# Mutations in a minibinder against a Peptostreptococcus GAF domain-containing protein

The target is a GAF domain-containing protein from Peptostreptococcus.

Target sequence: MFDIKIFDGLSTEEKYASMVMAIRGLVDTDDSVVSKLANASALINAIVGRMNWCGFYLDNGKQLELGPFQGMPACTKINYESGVCGKSFSIKKTLRVDNVHNFEGHIACDAASNSELVIPIIKDGVCKGVLDMDSAEFSRFGELEEKYIGECVKIIEAHVF

Starting binder sequence: DDDDDDIEEAIARKFLKELMKQYFEDGGKLSDEEAEEIDELSENGLDDIQEAIKIILKLIASQ

The predicted pose of the binder on its target:
């Protein structure tokens, strides 16, 4: 059984780099999209830590729809232009929001969220959805998180979609 | 770029070692074929080390 204790004793950057390698090993398989994303959300949530939500919203051709995640129940559907997720999807850019209460049009799917990182999943120029991460801390996500979680998303783009 | 590859390779080797350590401490075993494959991959560059990581992750997951 995979045990997160193997990351004890690593620096934060070493831990995040190892996270990228572990994500590749979990998704470079013949498993279903649902299984790969379920494992990816679980691993990212466990390694990055201090998050109250970590999961995917996937484009269904009409709007973003809730995919695999870790955390409390959340919005099942998000309009393309709405919230941090909808904005990130529409402009195809990572959005790092240090204080969600300052984000115009923020959707409070989890009232405990104070900061948020959303990374679009783009394959062959088409946005497939987003990885959405929320924390009860302000400014939880810095350059290091954006870099290494962004690398996880690139691997997901290549091996899941 | 070359410096980034050396650093990334070093992290990959360290991570592989920690995964192998966990696997054996939990009672895991390698067949002769698995041991030979991982040994060959671990002696090469980053892409092969990553493949070895994938193999050991699958073995850990199957325990």
């Amino acid at each position: 059984m995979f045990d997160i204790k193997i990351f004890d004793g690593l620096s934060t950057e070493e831990k995040y780099a190892s996270m990228v390698m572990a994500i590749r090993g979990l998704v470079d398989t013949d498993d279903s999209v649902v299984s790969k994303l379920a494992n990816a959300s679980a691993l990212i949530n466990a390694i990055v830590g201090r998050m109250n939500w970590c999961g995917f919203y996937l484009d269904n051709g009409k709007q973003l729809e809730l995919g695999p995640f870790q955390g409390m129940p959340a919005c099942t559907k998000i309009n393309y232009e709405s919230g941090v997720c909808g904005k990130s999807f529409s402009i195809k850019k990572t959005l790092r929001v240090d204080n969600v209460h300052n984000f115009e049009g923020h959707i409070a799917c989890d009232a405990a969220s104070n900061s948020e990182l959303v990374i679009p999943i783009i394959k062959d120029g088409v946005c497939k959805g987003v990885l959405d991460m929320d924390s009860a801390e302000f400014s939880r996500f810095g350059e290091l998180e954006e870099k290494y979680i962004g690398e996880c998303v690139k691997i997901i783009e290549a091996h899941v979609f | 770029d070359d410096d980034d590859d050396d650093i990334e390779e070093a992290i990959a080797r360290k991570f592989l070692k920690e995964l192998m350590k966990q696997y054996f401490e939990d009672g895991g075993k390698l067949s002769d074929e698995e041991a030979e494959e991982i040994d060959e991959l671990s002696e090469n560059g980053l892409d092969d080390i990553q493949e070895a990581i994938k193999i050991i992750l699958k073995l850990i997951a199957s325990q």

All structures and binding changes described here are computed predictions for each variant, not measurements.

Trial 1. The Q50->F, K58->Q variant shows poorer predicted binding than the starting binder, which remains the baseline. In helix 3, binder Q50 rests against target M21 and R24 and hydrogen-bonds to the M21 backbone, while binder K58 has no lasting contact. Phenylalanine cannot make that bond, a possible cause of the loss, but the variant cannot be placed reliably on the target and the mutations are not separated.

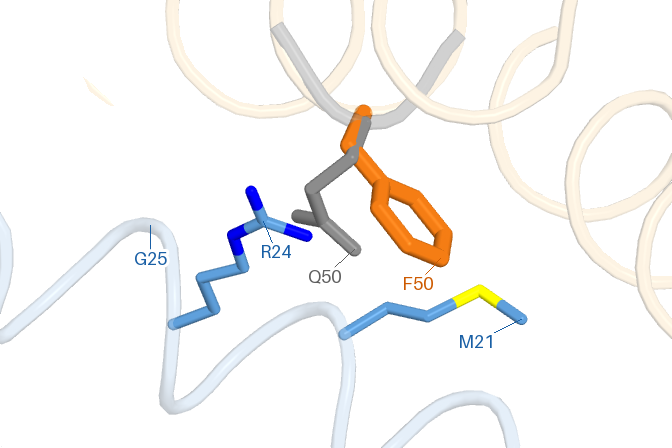
Q50->F beside target M21, R24 and G25, with the old side chain gray, the new one orange and target residues blue. Each close-up shows one of several predicted models, with close polar atoms joined by dashes; the discussion ignores those that don't recur across predictions.

Trial 2. Carrying F15->L, K58->Q and A61->M, the binder is predicted to bind far better and becomes the baseline. In helix 1, L15 keeps the phenylalanine's contacts with target F7, S18 and M21 but not A22. In helix 3, two idle positions engage: Q58 hydrogen-bonds to the backbone of target G25 and D28 and touches T29, while M61 joins binder L57 against target L26. These additions plausibly outweigh the losses, which include the salt bridge from binder K14 to target E14, although no single mutation can be credited.

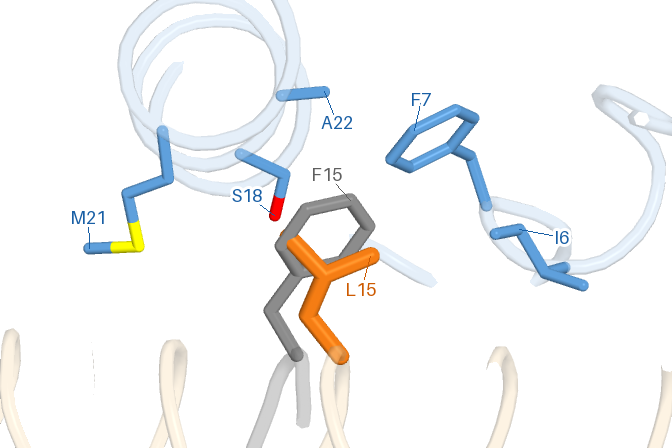
F15->L with target I6, F7, S18, M21 and A22.

Trial 3. For the E8->D variant, the computed result is approximate parity with the baseline, which is retained. Either acidic side chain at this helix 1 position only grazes target M21, so shortening it probably gives up little.

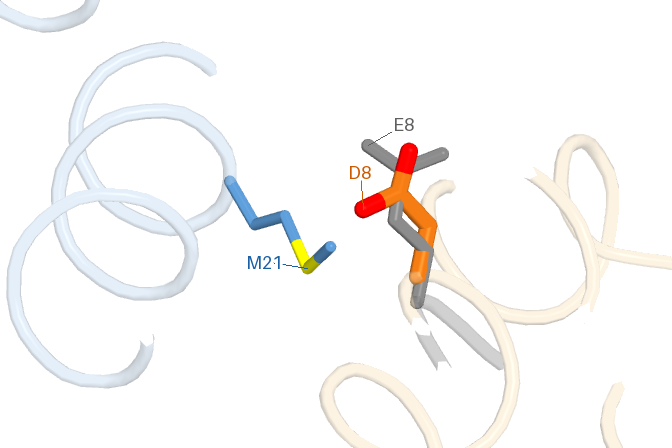
E8->D with target M21.

Trial 4. If the binder acquires L19->R, the complex is expected to be much less stable, and the mutation is dropped. Binder L19, in helix 1, lies against target F2, whereas the arginine variant has no reliable binding geometry. A charged group is probably a poor replacement for leucine on this hydrophobic surface.

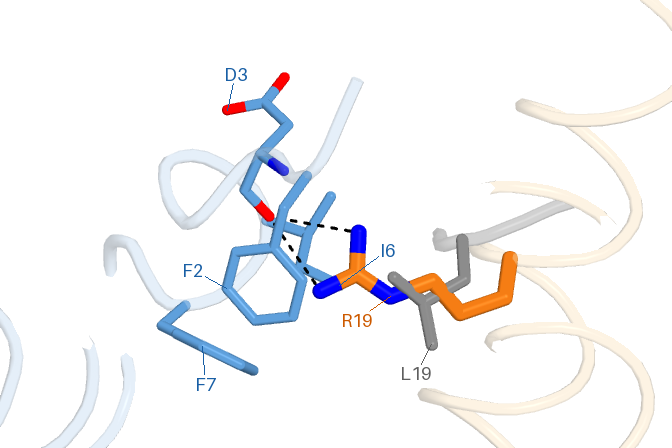
L19->R with target F2, D3, I6 and F7.

Trial 5. Introduced into the baseline, L15->K and I53->V produce a large predicted loss in binding and are discarded. Binder L15 and I53 meet target M21 from helices 1 and 3, and L15 also touches target F7 and S18. The variant yields no dependable model of the complex. Burying a lysine charge and trimming a nonpolar contact could each be responsible.

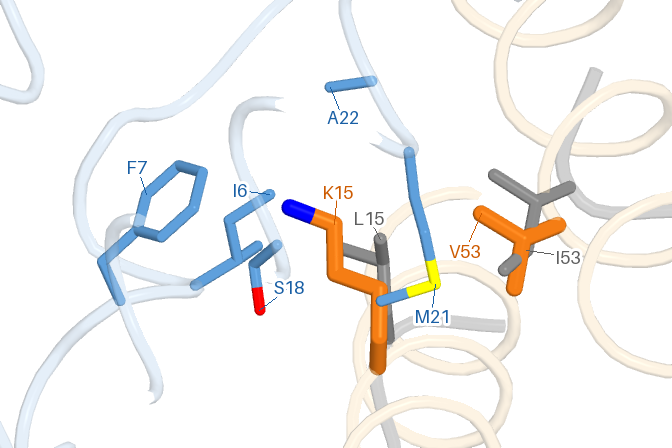
L15->K and I53->V with target I6, F7, S18, M21 and A22.

Trial 6. In this binder, E18->R boosts predicted binding and enters the baseline. The helix 1 glutamate only leans on target I6, whereas arginine keeps that contact, reaches target L10 and hydrogen-bonds to the backbone of I6 and D8. Binder K14 also recovers its salt bridge with target E14, though it leaves L10. Arginine's long reach and ability to donate bonds to backbone carbonyls probably explain the gain.

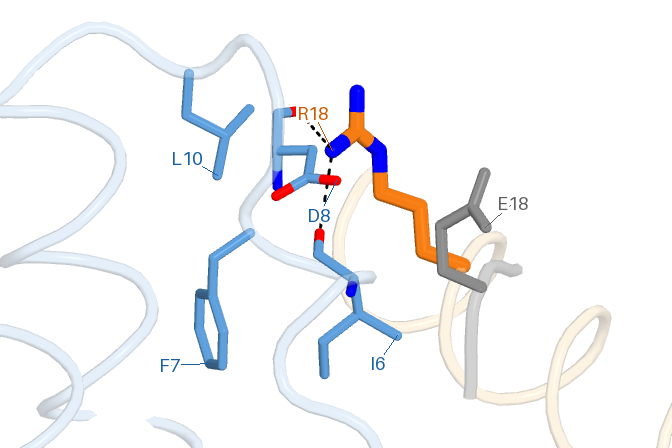
E18->R with target I6, F7, D8 and L10.

Trial 7. The L15->I, D26->N variant shows poorer modelled binding and is not kept. Binder L15 contacts target S18 and M21, but I15 trades M21 for I6 and F7, and the K14 salt bridge to target E14 disappears. Binder residue 26 only brushes target M1 in either form, so isoleucine's different branching is the likelier, though unisolated, cause.

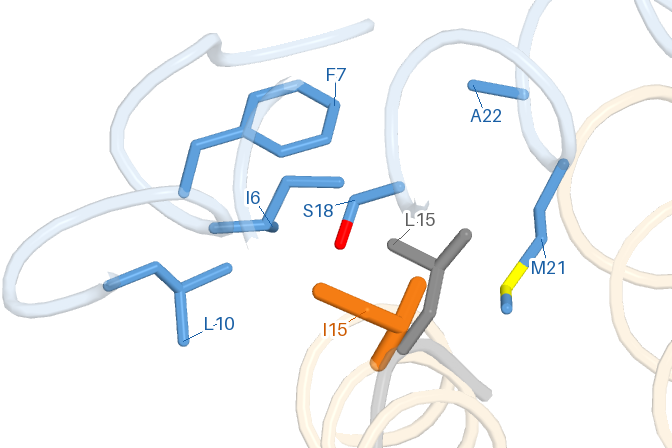
L15->I with target I6, F7, L10, S18, M21 and A22.

Trial 8. Carrying I7->K and L57->V, the binder is predicted to bind better and becomes the baseline. Binder residue 7 has no persistent target contact before or after. In helix 3, V57 retains the leucine's contacts with target F2, G25 and L26 and gives up A22. A smaller side chain may seat the helix more comfortably, but the contacts do not explain the gain or assign it to either mutation.

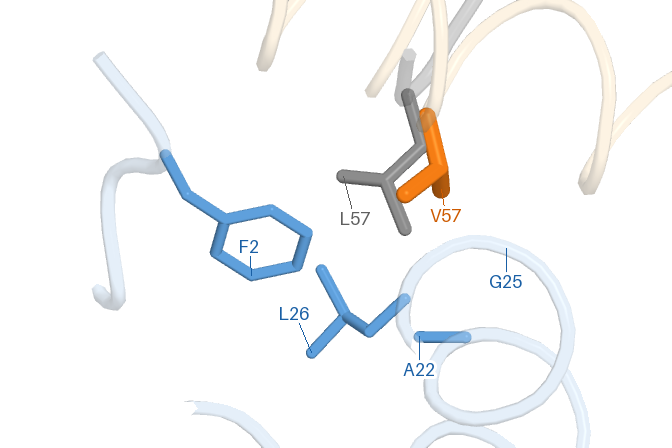
L57->V with target F2, A22, G25 and L26.

Trial 9. For the I11->F, R18->N, Q58->N variant, the predicted result is a large loss, and the baseline stands. In helix 1, F11 adds target S18 to the isoleucine's contacts with E14, A17 and M21. Both asparagines, however, lose their predecessors' backbone hydrogen bonds, to target I6 and D8 from position 18 and to G25 and D28 from position 58. Asparagine appears too short at these sites, although the bulk of F11 may also contribute.

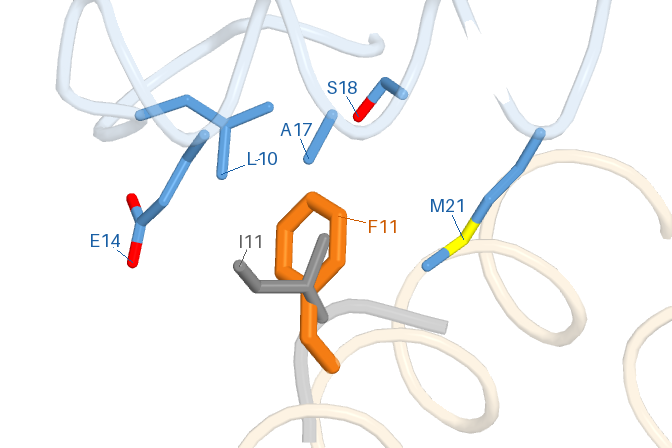
I11->F with target L10, E14, A17, S18 and M21.

Trial 10. With D4->E and R13->K, the complex is expected to be about as stable as before, and neither is adopted. Both helix 1 mutations preserve charge, and neither position engages the target before or after.

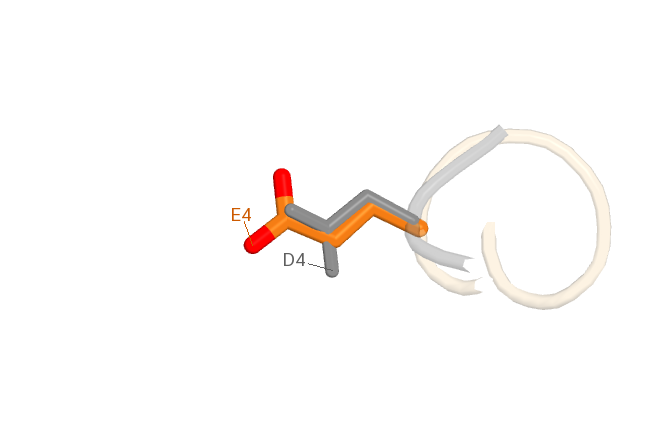
D4->E, with no target residue near enough to draw.

Trial 11. Introduced into the baseline, I11->A and I53->F produce a large computed loss in binding and are rejected. Alanine gives up all of binder I11's contacts with target E14, A17 and M21. F53 keeps target M21 and adds A22, but binder E8 and L15 lose M21, and V57 loses target F2. Removing bulk from one helix while adding it to the other may upset the fit around M21.

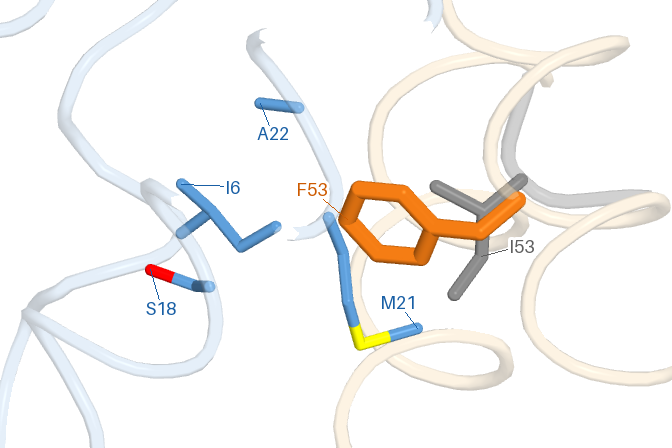
I53->F with target I6, S18, M21 and A22.

Trial 12. In this binder, R18->Y with L19->G sharply reduces predicted binding, so the baseline is unchanged. Y18 still touches target I6 but lacks arginine's backbone hydrogen bonds. Binder L19, which in this baseline rests on target I6, becomes a glycine that scarcely reaches it, and the K14 salt bridge is lost. Either mutation could be costly, and glycine may also weaken helix 1.

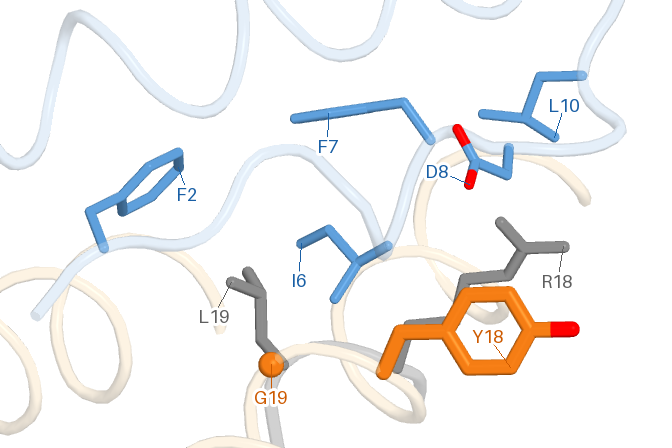
R18->Y and L19->G with target F2, I6, F7, D8 and L10.

Trial 13. The E36->K variant shows essentially unchanged predicted binding and is not carried forward. Binder residue 36 lies in helix 2 and holds no target contact in either form, which probably explains why reversing its charge is tolerated.

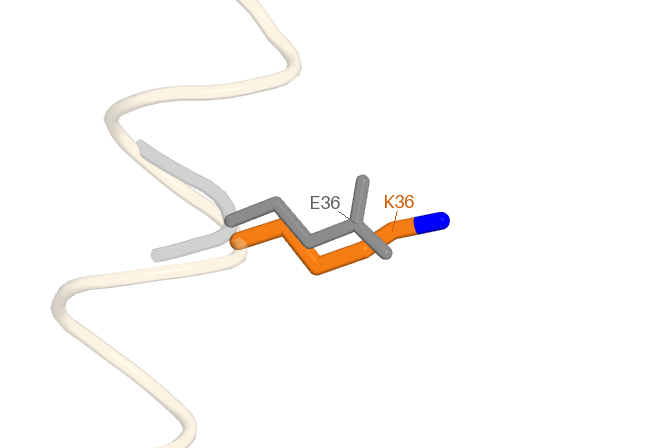
E36->K, with no target residue near enough to draw.

Trial 14. Carrying D5->T and Y23->F, the binder is expected to bind much like the baseline, which stays. Neither helix 1 position engages the target, before or after losing a charge or a hydroxyl. Binder V57 picks up target A22 without evident benefit.

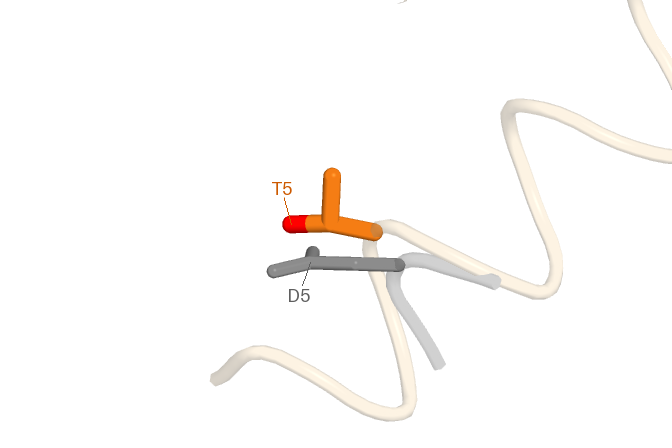
D5->T, with no target residue near enough to draw.

Trial 15. For the A12->V, Q63->I variant, the modelled result is a large loss in binding, and both are dropped. V12, like the alanine, sits against target M21, while the binder's terminal residue goes from grazing target M1 to a backbone-to-backbone hydrogen bond with it. Binder Q22, V57 and Q58 lose target D3, F2 and T29, respectively. Valine may crowd M21 and shift the binder, but its effect is not isolated.

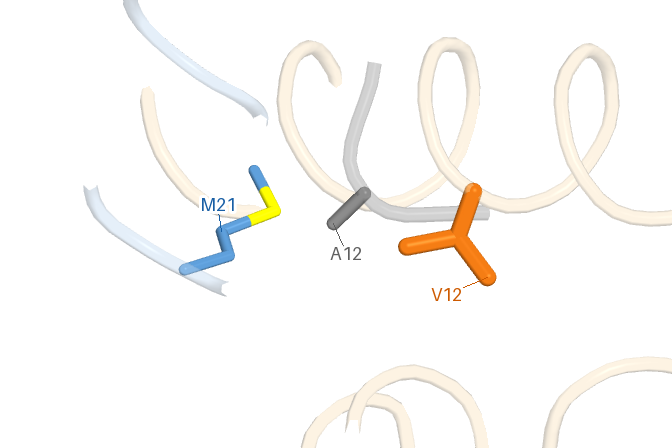
A12->V with target M21.

Trial 16. If the binder acquires D4->E alone, the complex is predicted to be about as stable as before, and the baseline is kept. As in trial 10, neither acid at binder position 4 holds a contact with the target.

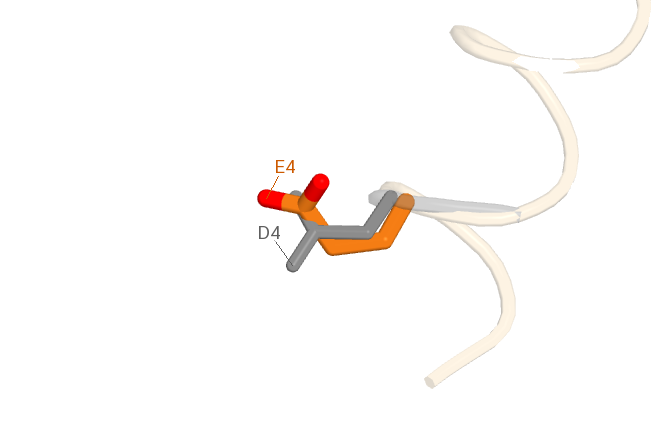
D4->E, with no target residue close enough to show.

Trial 17. Introduced into the baseline, A12->H and R18->W produce a large predicted loss in binding and are discarded. The variant's placement on the target is uncertain, so its contacts cannot be read. Histidine may be too large where binder A12 meets target M21, and tryptophan may fail to replace arginine's bonds to target I6 and D8.

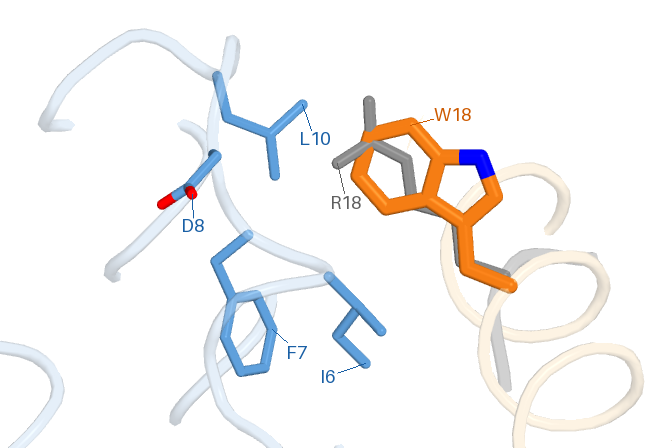
R18->W with target I6, F7, D8 and L10.

Trial 18. In this binder, L19->K, K54->R and I60->F greatly reduce computed binding and are not kept. K19 moves from target I6 to F2. In helix 3, R54 still touches target R24 and D28 but loses G25 and the lysine's salt bridge with D28, while F60 adds target M1 to its F2 contact. The K14 salt bridge also goes. The charge at position 19, as in trial 4, and the lost ion pairs are plausible causes.

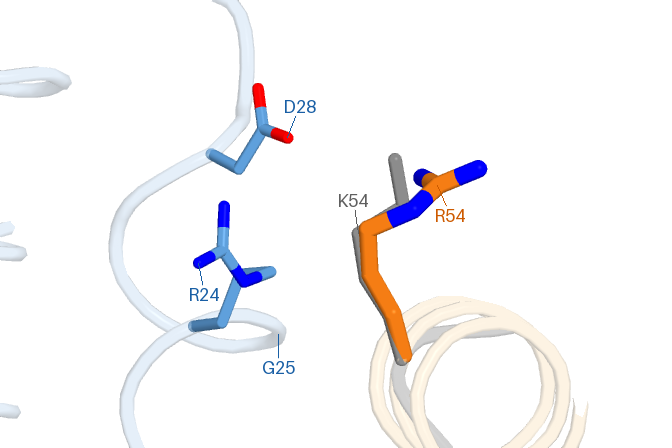
K54->R with target R24, G25 and D28.

Trial 19. The R18->W variant shows much poorer predicted binding and is rejected. Tryptophan spreads over target D3, I6 and F7, but the backbone hydrogen bonds to I6 and D8 vanish, as does binder K14's salt bridge. Broader packing apparently cannot replace these polar interactions, and this mutation alone could account for the loss in trial 17.

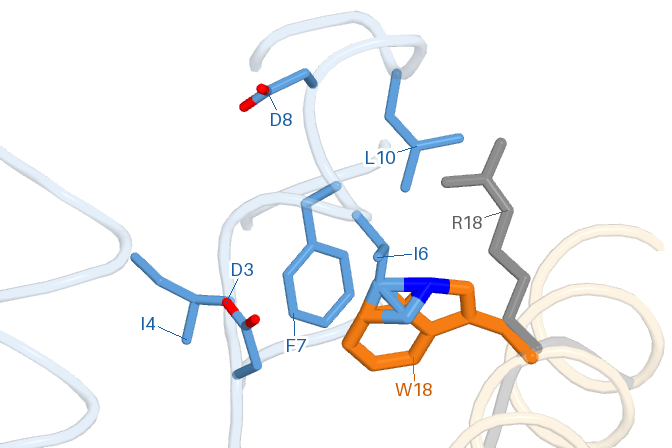
R18->W with target D3, I4, I6, F7, D8 and L10.

The best design overall is that of trial 8, which carries I7->K, F15->L, E18->R, L57->V, K58->Q and A61->M. It has a confidently modelled interface and is predicted to bind far better than the starting binder.

Final binder sequence: DDDDDDKEEAIARKLLKRLMKQYFEDGGKLSDEEAEEIDELSENGLDDIQEAIKIIVQLIMSQ

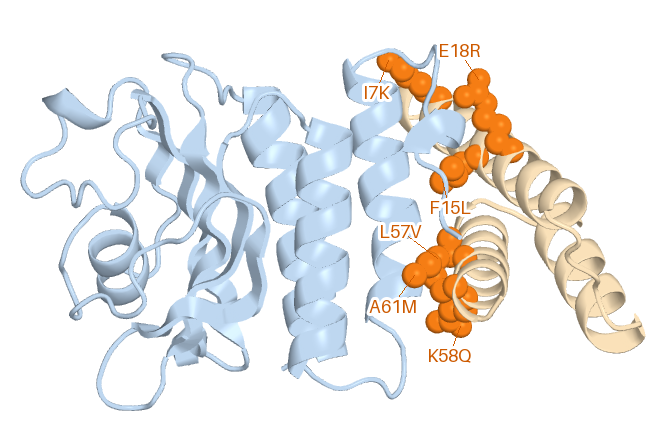
The final complex, with the target pale blue, the binder pale orange and side chains that differ from the start as orange spheres.

Against this target, the predictions favor a nonpolar core of modest side chains on helices 1 and 3. Binder I11, A12, L15 and I53 surround target M21, L19 covers target I6, and V57, I60 and M61 meet target F2, with V57 and M61 also on L26. Around this core, they favor long polar side chains that reach the target's backbone: arginine at binder position 18 for I6 and D8, and glutamine at 58 for G25 and D28. Salt bridges from binder K14, E51 and K54 to target E14, R24 and D28, respectively, complete the rim.

The predictions disfavor arginine at binder position 19 and tryptophan at 18, each tested alone. Combined mutations also argue, less directly, against lysine at 15 or 19, glycine at 19, larger residues at 12, resizing 11 or 53, aromatic residues at 50, and asparagine at 18 or 58. The mutations tried at binder positions 4, 5, 8, 13, 23 and 36 make little predicted difference.